Side-chain replacements in a minibinder for DNA polymerase III subunit psi

The target was DNA polymerase III subunit psi from Aliagarivorans.

Target sequence: MISRQAKDYLKAMNIDIWLERRPAQLCPDVPLVVLSDAPLNARQQQLADRLTVVLGGAEKATVVAPARLSKDFPGWVLSVDAAQGADTRPKLLCASVDEMLEKVEAKRRVWAQLCQS

Starting binder sequence: EEDEEEIIKEVQDLGDELLDNPDKAPKAVKKILNKVKNEEVKKKVKKLLKKLIKFLKVFSKKK

Structure prediction before any mutation:
Amino acid sequence: MISRQAKDYLKAMNIDIWLERRPAQLCPDVPLVVLSDAPLNARQQQLADRLTVVLGGAEKATVVAPARLSKDFPGWVLSVDAAQGADTRPKLLCASVDEMLEKVEAKRRVWAQLCQS
Amino acid sequence: EEDEEEIIKEVQDLGDELLDNPDKAPKAVKKILNKVKNEEVKKKVKKLLKKLIKFLKVFSKKK
Repeated sequence: MISRQAKDYLKAMNIDIWLERRPAQLCPDVPLVVLSDAPLNARQQQLADRLTVVLGGAEKATVVAPARLSKDFPGWVLSVDAAQGADTRPKLLCASVDEMLEKVEAKRRVWAQLCQS
Repeated sequence: EEDEEEIIKEVQDLGDELLDNPDKAPKAVKKILNKVKNEEVKKKVKKLLKKLIKFLKVFSKKK
């Protein structure tokens, strides 16, 4: 049983507990974020890592769940799946990881996009 | 006067070609760099060509 003084102390600490329940929004200090709710497979991971190097980042891609990436993130964003909306972020790469793995035309679209940036 | 836009277009077209034929990249890169006389344009072209080489490596089967 908790005393009234202990209840008051726990209520004052509720701010920390309450903050733990809210999803954190990430704004990583990297040039590229890969959006995925699941771990990348080996081919997806290799492409993502190498493209991160192209964009001036480290040798490992930063993978973030779509709901966890801050809308203020200023870098490039890369989807894994082709079903992504293209018009919500200013620096969304115009082909997904899976499209580039499958089709040279997707690679060309991304290359053209990178030439214009 | 400014050949910058034409040279940038040439690099873009080269990337499209080399995505199918990456083995030709070293010679093609040297040829483009040798054509550029303006030093400011050459710096921009070098930066873009370095990006192209890295981009071609993204899809390399070797690791």

Nothing was measured in the laboratory; every structure and every effect on binding was computed.

The first step made the binder replacements Q12E/F59I. Q12, on helix 1, touched the target's C115 and had a backbone hydrogen bond with its W111, while F59, on helix 3, lay against target L47, M100 and K107. The pair was predicted to diminish binding sharply and was dropped. No reliable complex emerged, so contacts could not explain the loss.

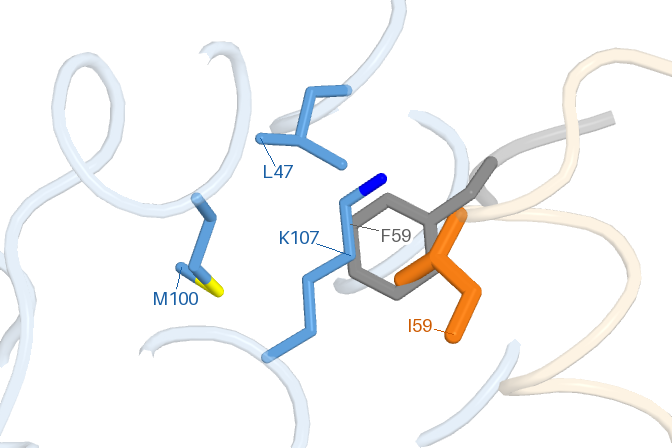
Binder replacement F59I, with the old side chain gray, the new one orange, and target L47, M100 and K107 blue. These views use one predicted model apiece and draw its polar contacts as dashes; the discussion ignores those that don't recur across predictions.

Next came D16N/K51M. D16 rested on target R108 and shared a backbone hydrogen bond with it; K51 leaned on target W111. This step was predicted to boost binding, and the variant became the parent sequence. N16 kept the same contacts, while M51 reached target L114 as well as W111. Uncharged methionine probably suited this hydrophobic patch better than lysine, although neither replacement was tested alone.

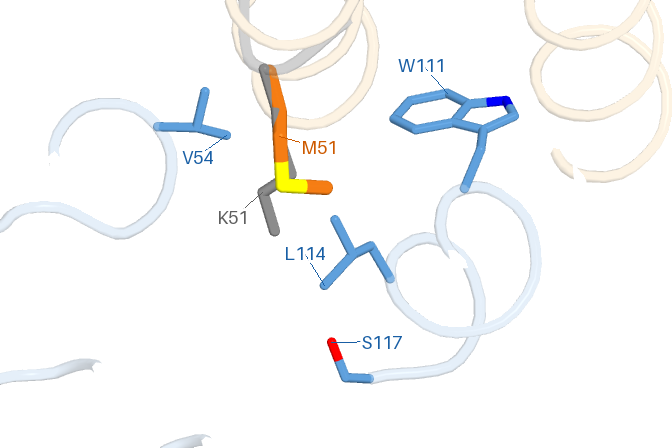
K51M with target V54, W111, L114 and S117.

Step three, K62N/K63R, altered the binder's tail, where K62 had a backbone hydrogen bond with target R50 and K63 grazed that arginine. Predicted binding was essentially unchanged, and the parent sequence stayed. N62 only brushed target Q46 and R50, and R63 found no lasting partner, suggesting that the tip contributed little.

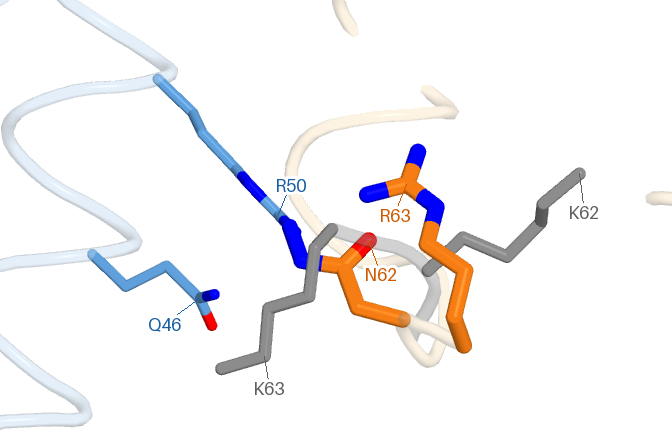
K62N/K63R with target Q46 and R50.

M51A/L52F changed two neighbours that both touched target W111, with M51 also meeting target L114. Binding was predicted to diminish greatly, and neither replacement was kept. F52 still met W111, but A51 lost steady contact. Shortening the methionine may have uncovered the hydrophobic patch, though the bulkier phenylalanine could also have fitted poorly.

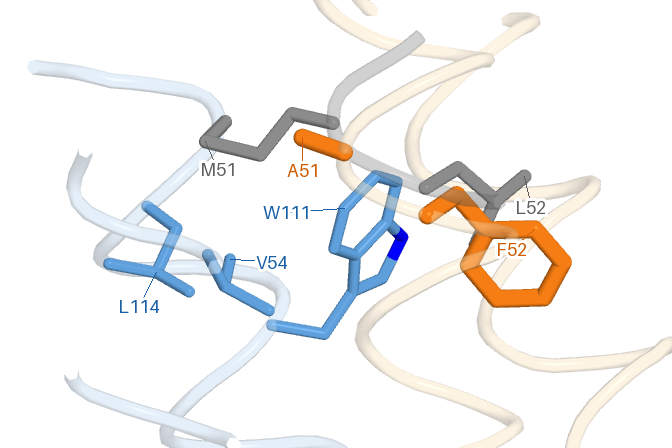
M51A/L52F with target V54, W111 and L114.

In step five, D20W/K62R replaced the aspartate that formed a salt bridge with target R108 and the lysine bonded to target R50. A large predicted loss of binding left the parent sequence in place. W20 lay against target V104 and R108, while R62 made no stable contact. Since position 62 had already tolerated a change, the lost charge pairing was the likelier cause.

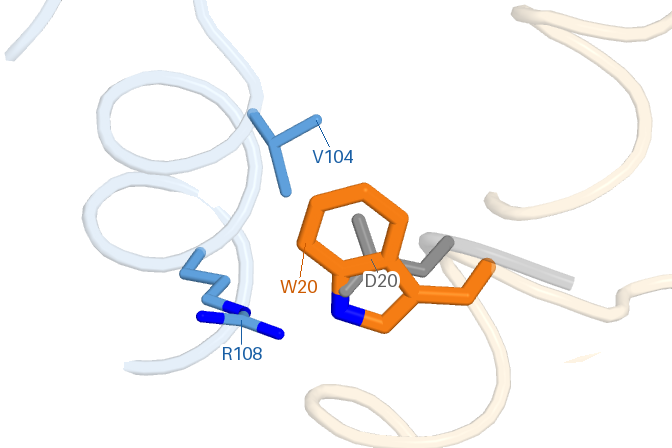
D20W with target V104 and R108.

L48F/F59H followed. L48 skimmed target W111, L114 and C115, and F59 sat against target L47, M100 and K107. The combination was predicted to diminish binding and was set aside. F48 settled on C115; H59 touched target V104 and hydrogen-bonded to K107, but left L47 and M100. Other contacts formed elsewhere, while binder V58 lost its backbone bond to target R50. The gains may not have repaid trading a hydrophobic ring for a more polar one.

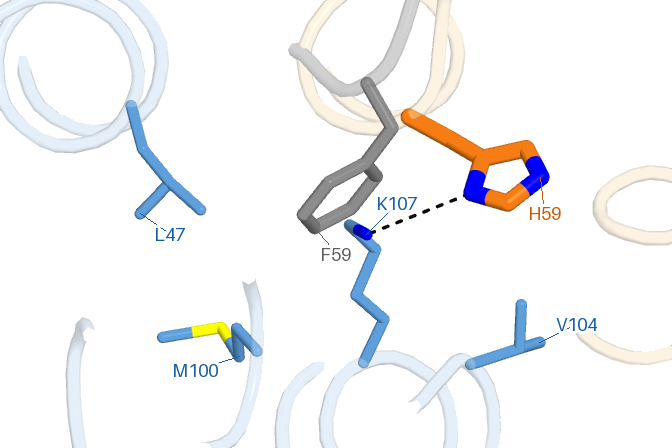
F59H with target L47, M100, V104 and K107.

Step seven introduced V11I/Q12I on helix 1. V11 scarcely reached target W111, whereas Q12 had a backbone bond with it and touched target A112 and C115. Together they were predicted to boost binding, and both joined the parent sequence. I11 gained a backbone hydrogen bond with W111, and I12 added target Q116 to the existing contacts. Isoleucine's side chain cannot hydrogen-bond, so the added hydrophobic bulk perhaps seated the helix better. The credit belonged to the pair.

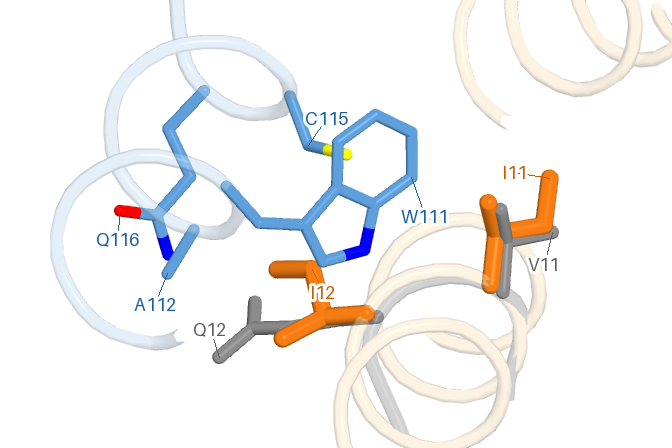
V11I/Q12I with target W111, A112, C115 and Q116.

In E17I/V58T, the glutamate had no regular target partner, while V58 touched target L47 and R50 and had a backbone bond with the latter. Modelled binding held about level, so the parent sequence was retained. I17 stayed off the interface, and T58 kept valine's contacts while adding target L51. Threonine has a branched shape much like valine's, which probably let it fill the same space.

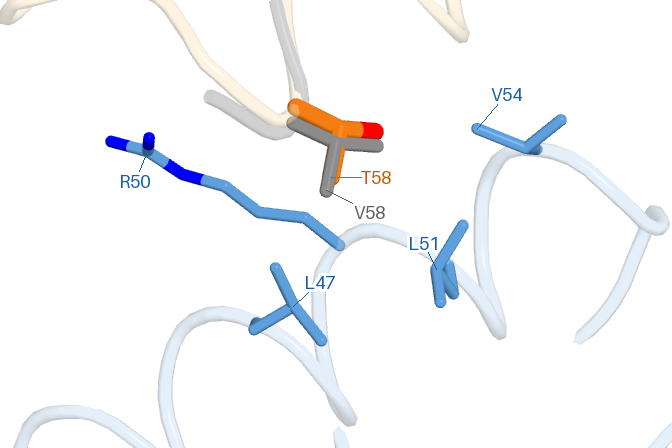
V58T with target L47, R50, L51 and V54.

Step nine, A25L/V58T, combined the same valine replacement with one on helix 2, where A25 did not engage the target. This pairing was predicted to diminish binding markedly and was discarded. L25 also stayed off the target, T58 exchanged target L47 for L51, and binder I8 met target C115. Because V58T had just been tolerated, suspicion fell on the larger leucine, which may have disturbed the binder's own helix packing.

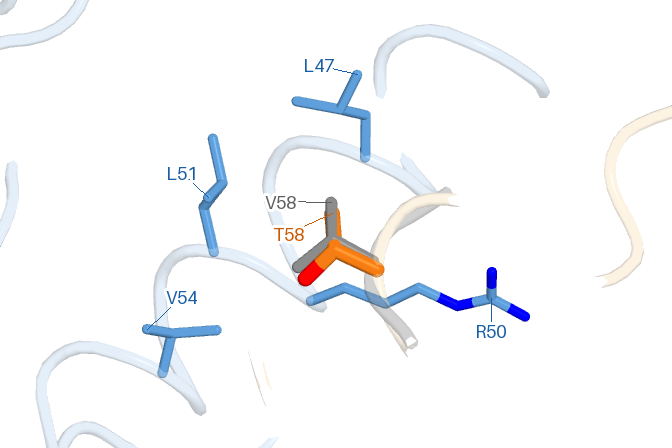
V58T beside target L47, R50, L51 and V54.

V58T/K62N then changed two residues with backbone bonds to target R50. Predicted binding hardly moved, and neither replacement was carried forward. T58 kept its bond and touched target L47, R50 and L51, while N62 had no persistent contact. This supported the reading that both replacements were roughly neutral.

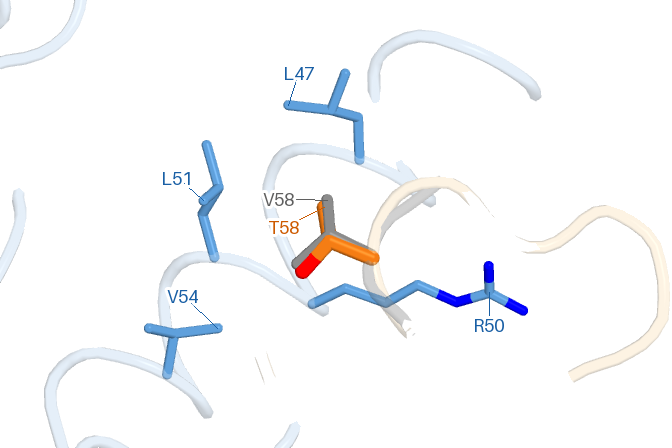
V58T among target L47, R50, L51 and V54.

Step eleven was D20Q/L52A, at the salt bridge to target R108 and a contact with target W111. It was predicted to diminish binding severely and was not adopted. The binder could not be placed with confidence, so any explanation was tentative: glutamine lacked the negative charge, and alanine offered much less hydrophobic surface than leucine.

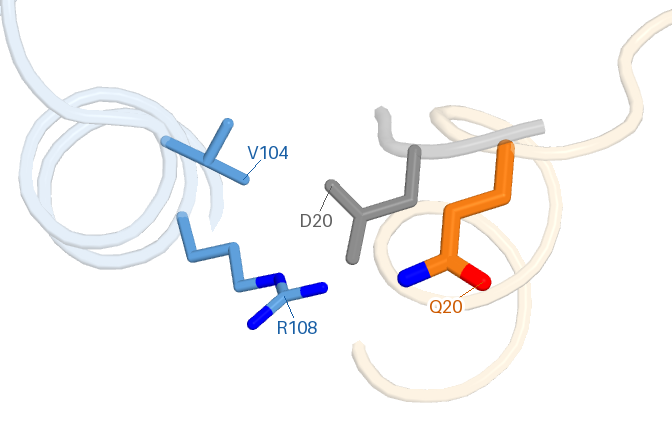
D20Q with target V104 and R108.

I8M/F55I replaced an isoleucine that grazed target C115 and a phenylalanine nestled among target L51, K107, V110, W111 and L114. Computed binding diminished steeply, and the parent sequence stood. M8 rested on C115, but I55 touched only target V54. Binder I11 traded its bond with W111 for packing, and binder V58 left target L47. The branched isoleucine probably could not reach into the space the ring had filled.

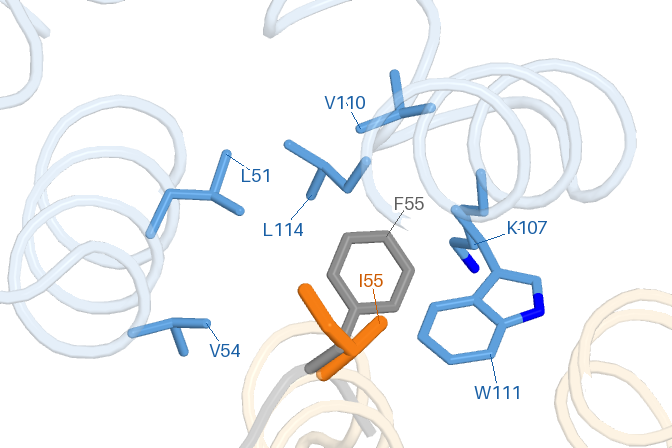
F55I with target L51, V54, K107, V110, W111 and L114.

Step thirteen made G15L/F59I. G15 lightly touched target W111, and F59 covered target L47, M100 and K107. The variant was predicted to diminish binding greatly and was rejected. It gave no trustworthy arrangement to inspect. Leucine may have crowded W111, but F59I had now appeared in two such outcomes, so the missing ring was also a candidate.

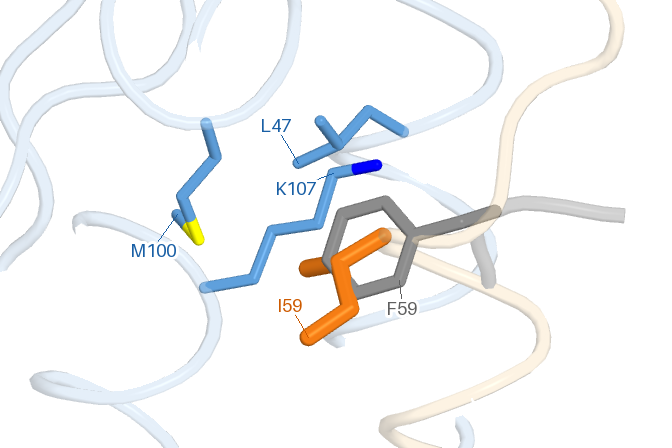
F59I, laid onto the parent sequence's pose, with target L47, M100 and K107.

F55A/K63R changed the ring lodged between target L51 and W111 and the lysine brushing target R50. Binding was predicted to diminish substantially, leaving the parent sequence as it was. A55 reached only target V54, and R63 came near the similarly charged target R43. On helix 1, binder N16 lost its bond to target R108, and binder L19 left target K107 and R108. Despite new contacts elsewhere, removing the ring plausibly shifted the whole binder, with repulsion perhaps adding to the cost.

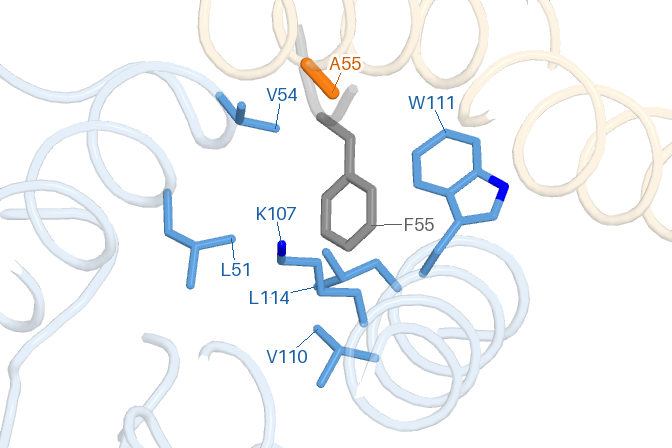
F55A with target L51, V54, K107, V110, W111 and L114.

In step fifteen, K54V/F55Y altered a lysine lying on target V54 and the same enclosed phenylalanine. The pair was predicted to diminish binding strongly and was not retained. Binder V54 touched target V53 and V54. Y55 met target V54 and W111 and hydrogen-bonded to the backbone of target K107, but lost L51, V110 and L114; binder K57 and S60 lost their bonds to target R50. Accommodating the hydroxyl may have displaced the ring and the helix end.

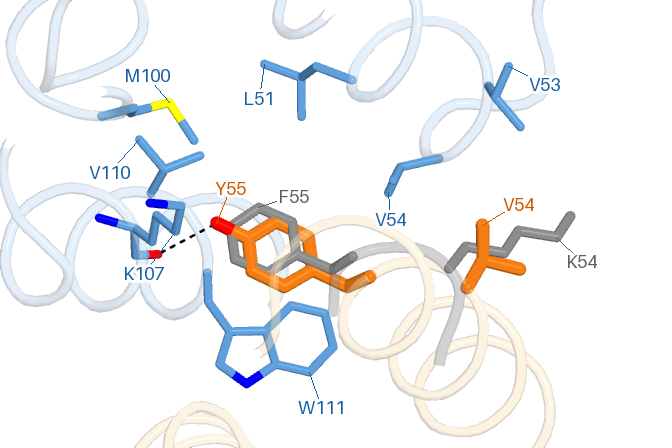
K54V/F55Y with target L51, V53, V54, M100, K107, V110 and W111.

M51G/F55V replaced two residues that both lay against target W111 and L114. This step was predicted to diminish binding heavily and was dropped. No dependable complex was available to explain it, though both replacements removed hydrophobic surface, and glycine tends to destabilize helices.

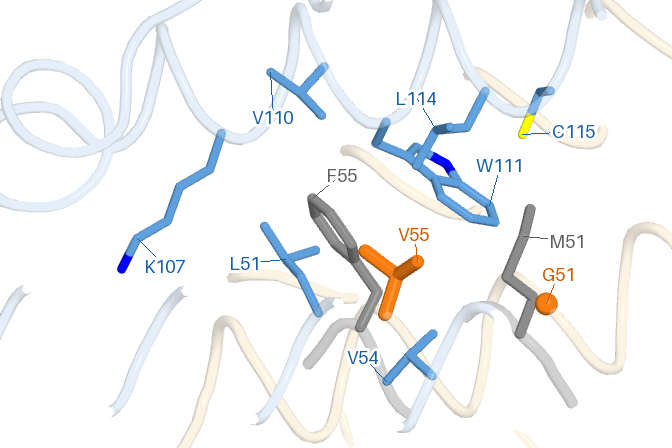
M51G/F55V with target L51, V54, K107, V110, W111, L114 and C115.

The best design was therefore the parent sequence from step seven, carrying V11I/Q12I/D16N/K51M. These replacements together were predicted to boost binding greatly over the start, with a confidently modelled interface.

Final binder sequence: EEDEEEIIKEIIDLGNELLDNPDKAPKAVKKILNKVKNEEVKKKVKKLLKMLIKFLKVFSKKK

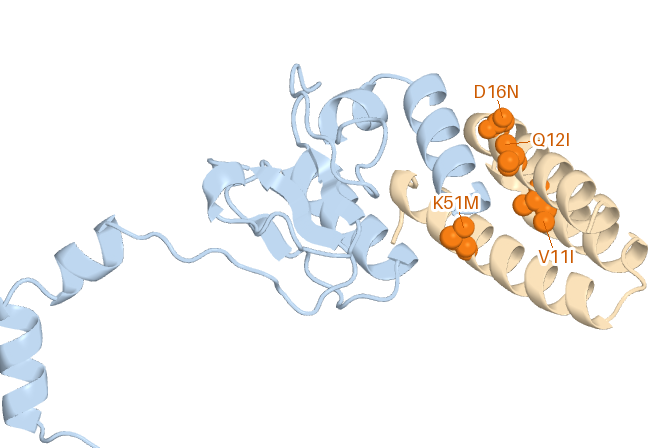
The final complex, with the target pale blue, the binder pale orange and side chains that differ from the start as orange spheres.

The predictions favored a binder that covered the hydrophobic surface around target W111 with F55, M51 and L52, and reached target L47 and M100 with F59. On helix 1, they favored isoleucines at 11 and 12, with N16, L19 and a negatively charged D20 around target R108. Target R50 was held through backbone bonds near the end of helix 3, where binder position 58 accepted threonine and position 62 asparagine.

The changes to avoid were replacing either phenylalanine, shrinking binder positions 51 or 52, removing the charge at 20, and possibly adding bulk at 15 or 25. Every replacement was tested with a partner, so these preferences remained inferences, best supported at binder F55, where smaller side chains and even tyrosine all accompanied large predicted losses.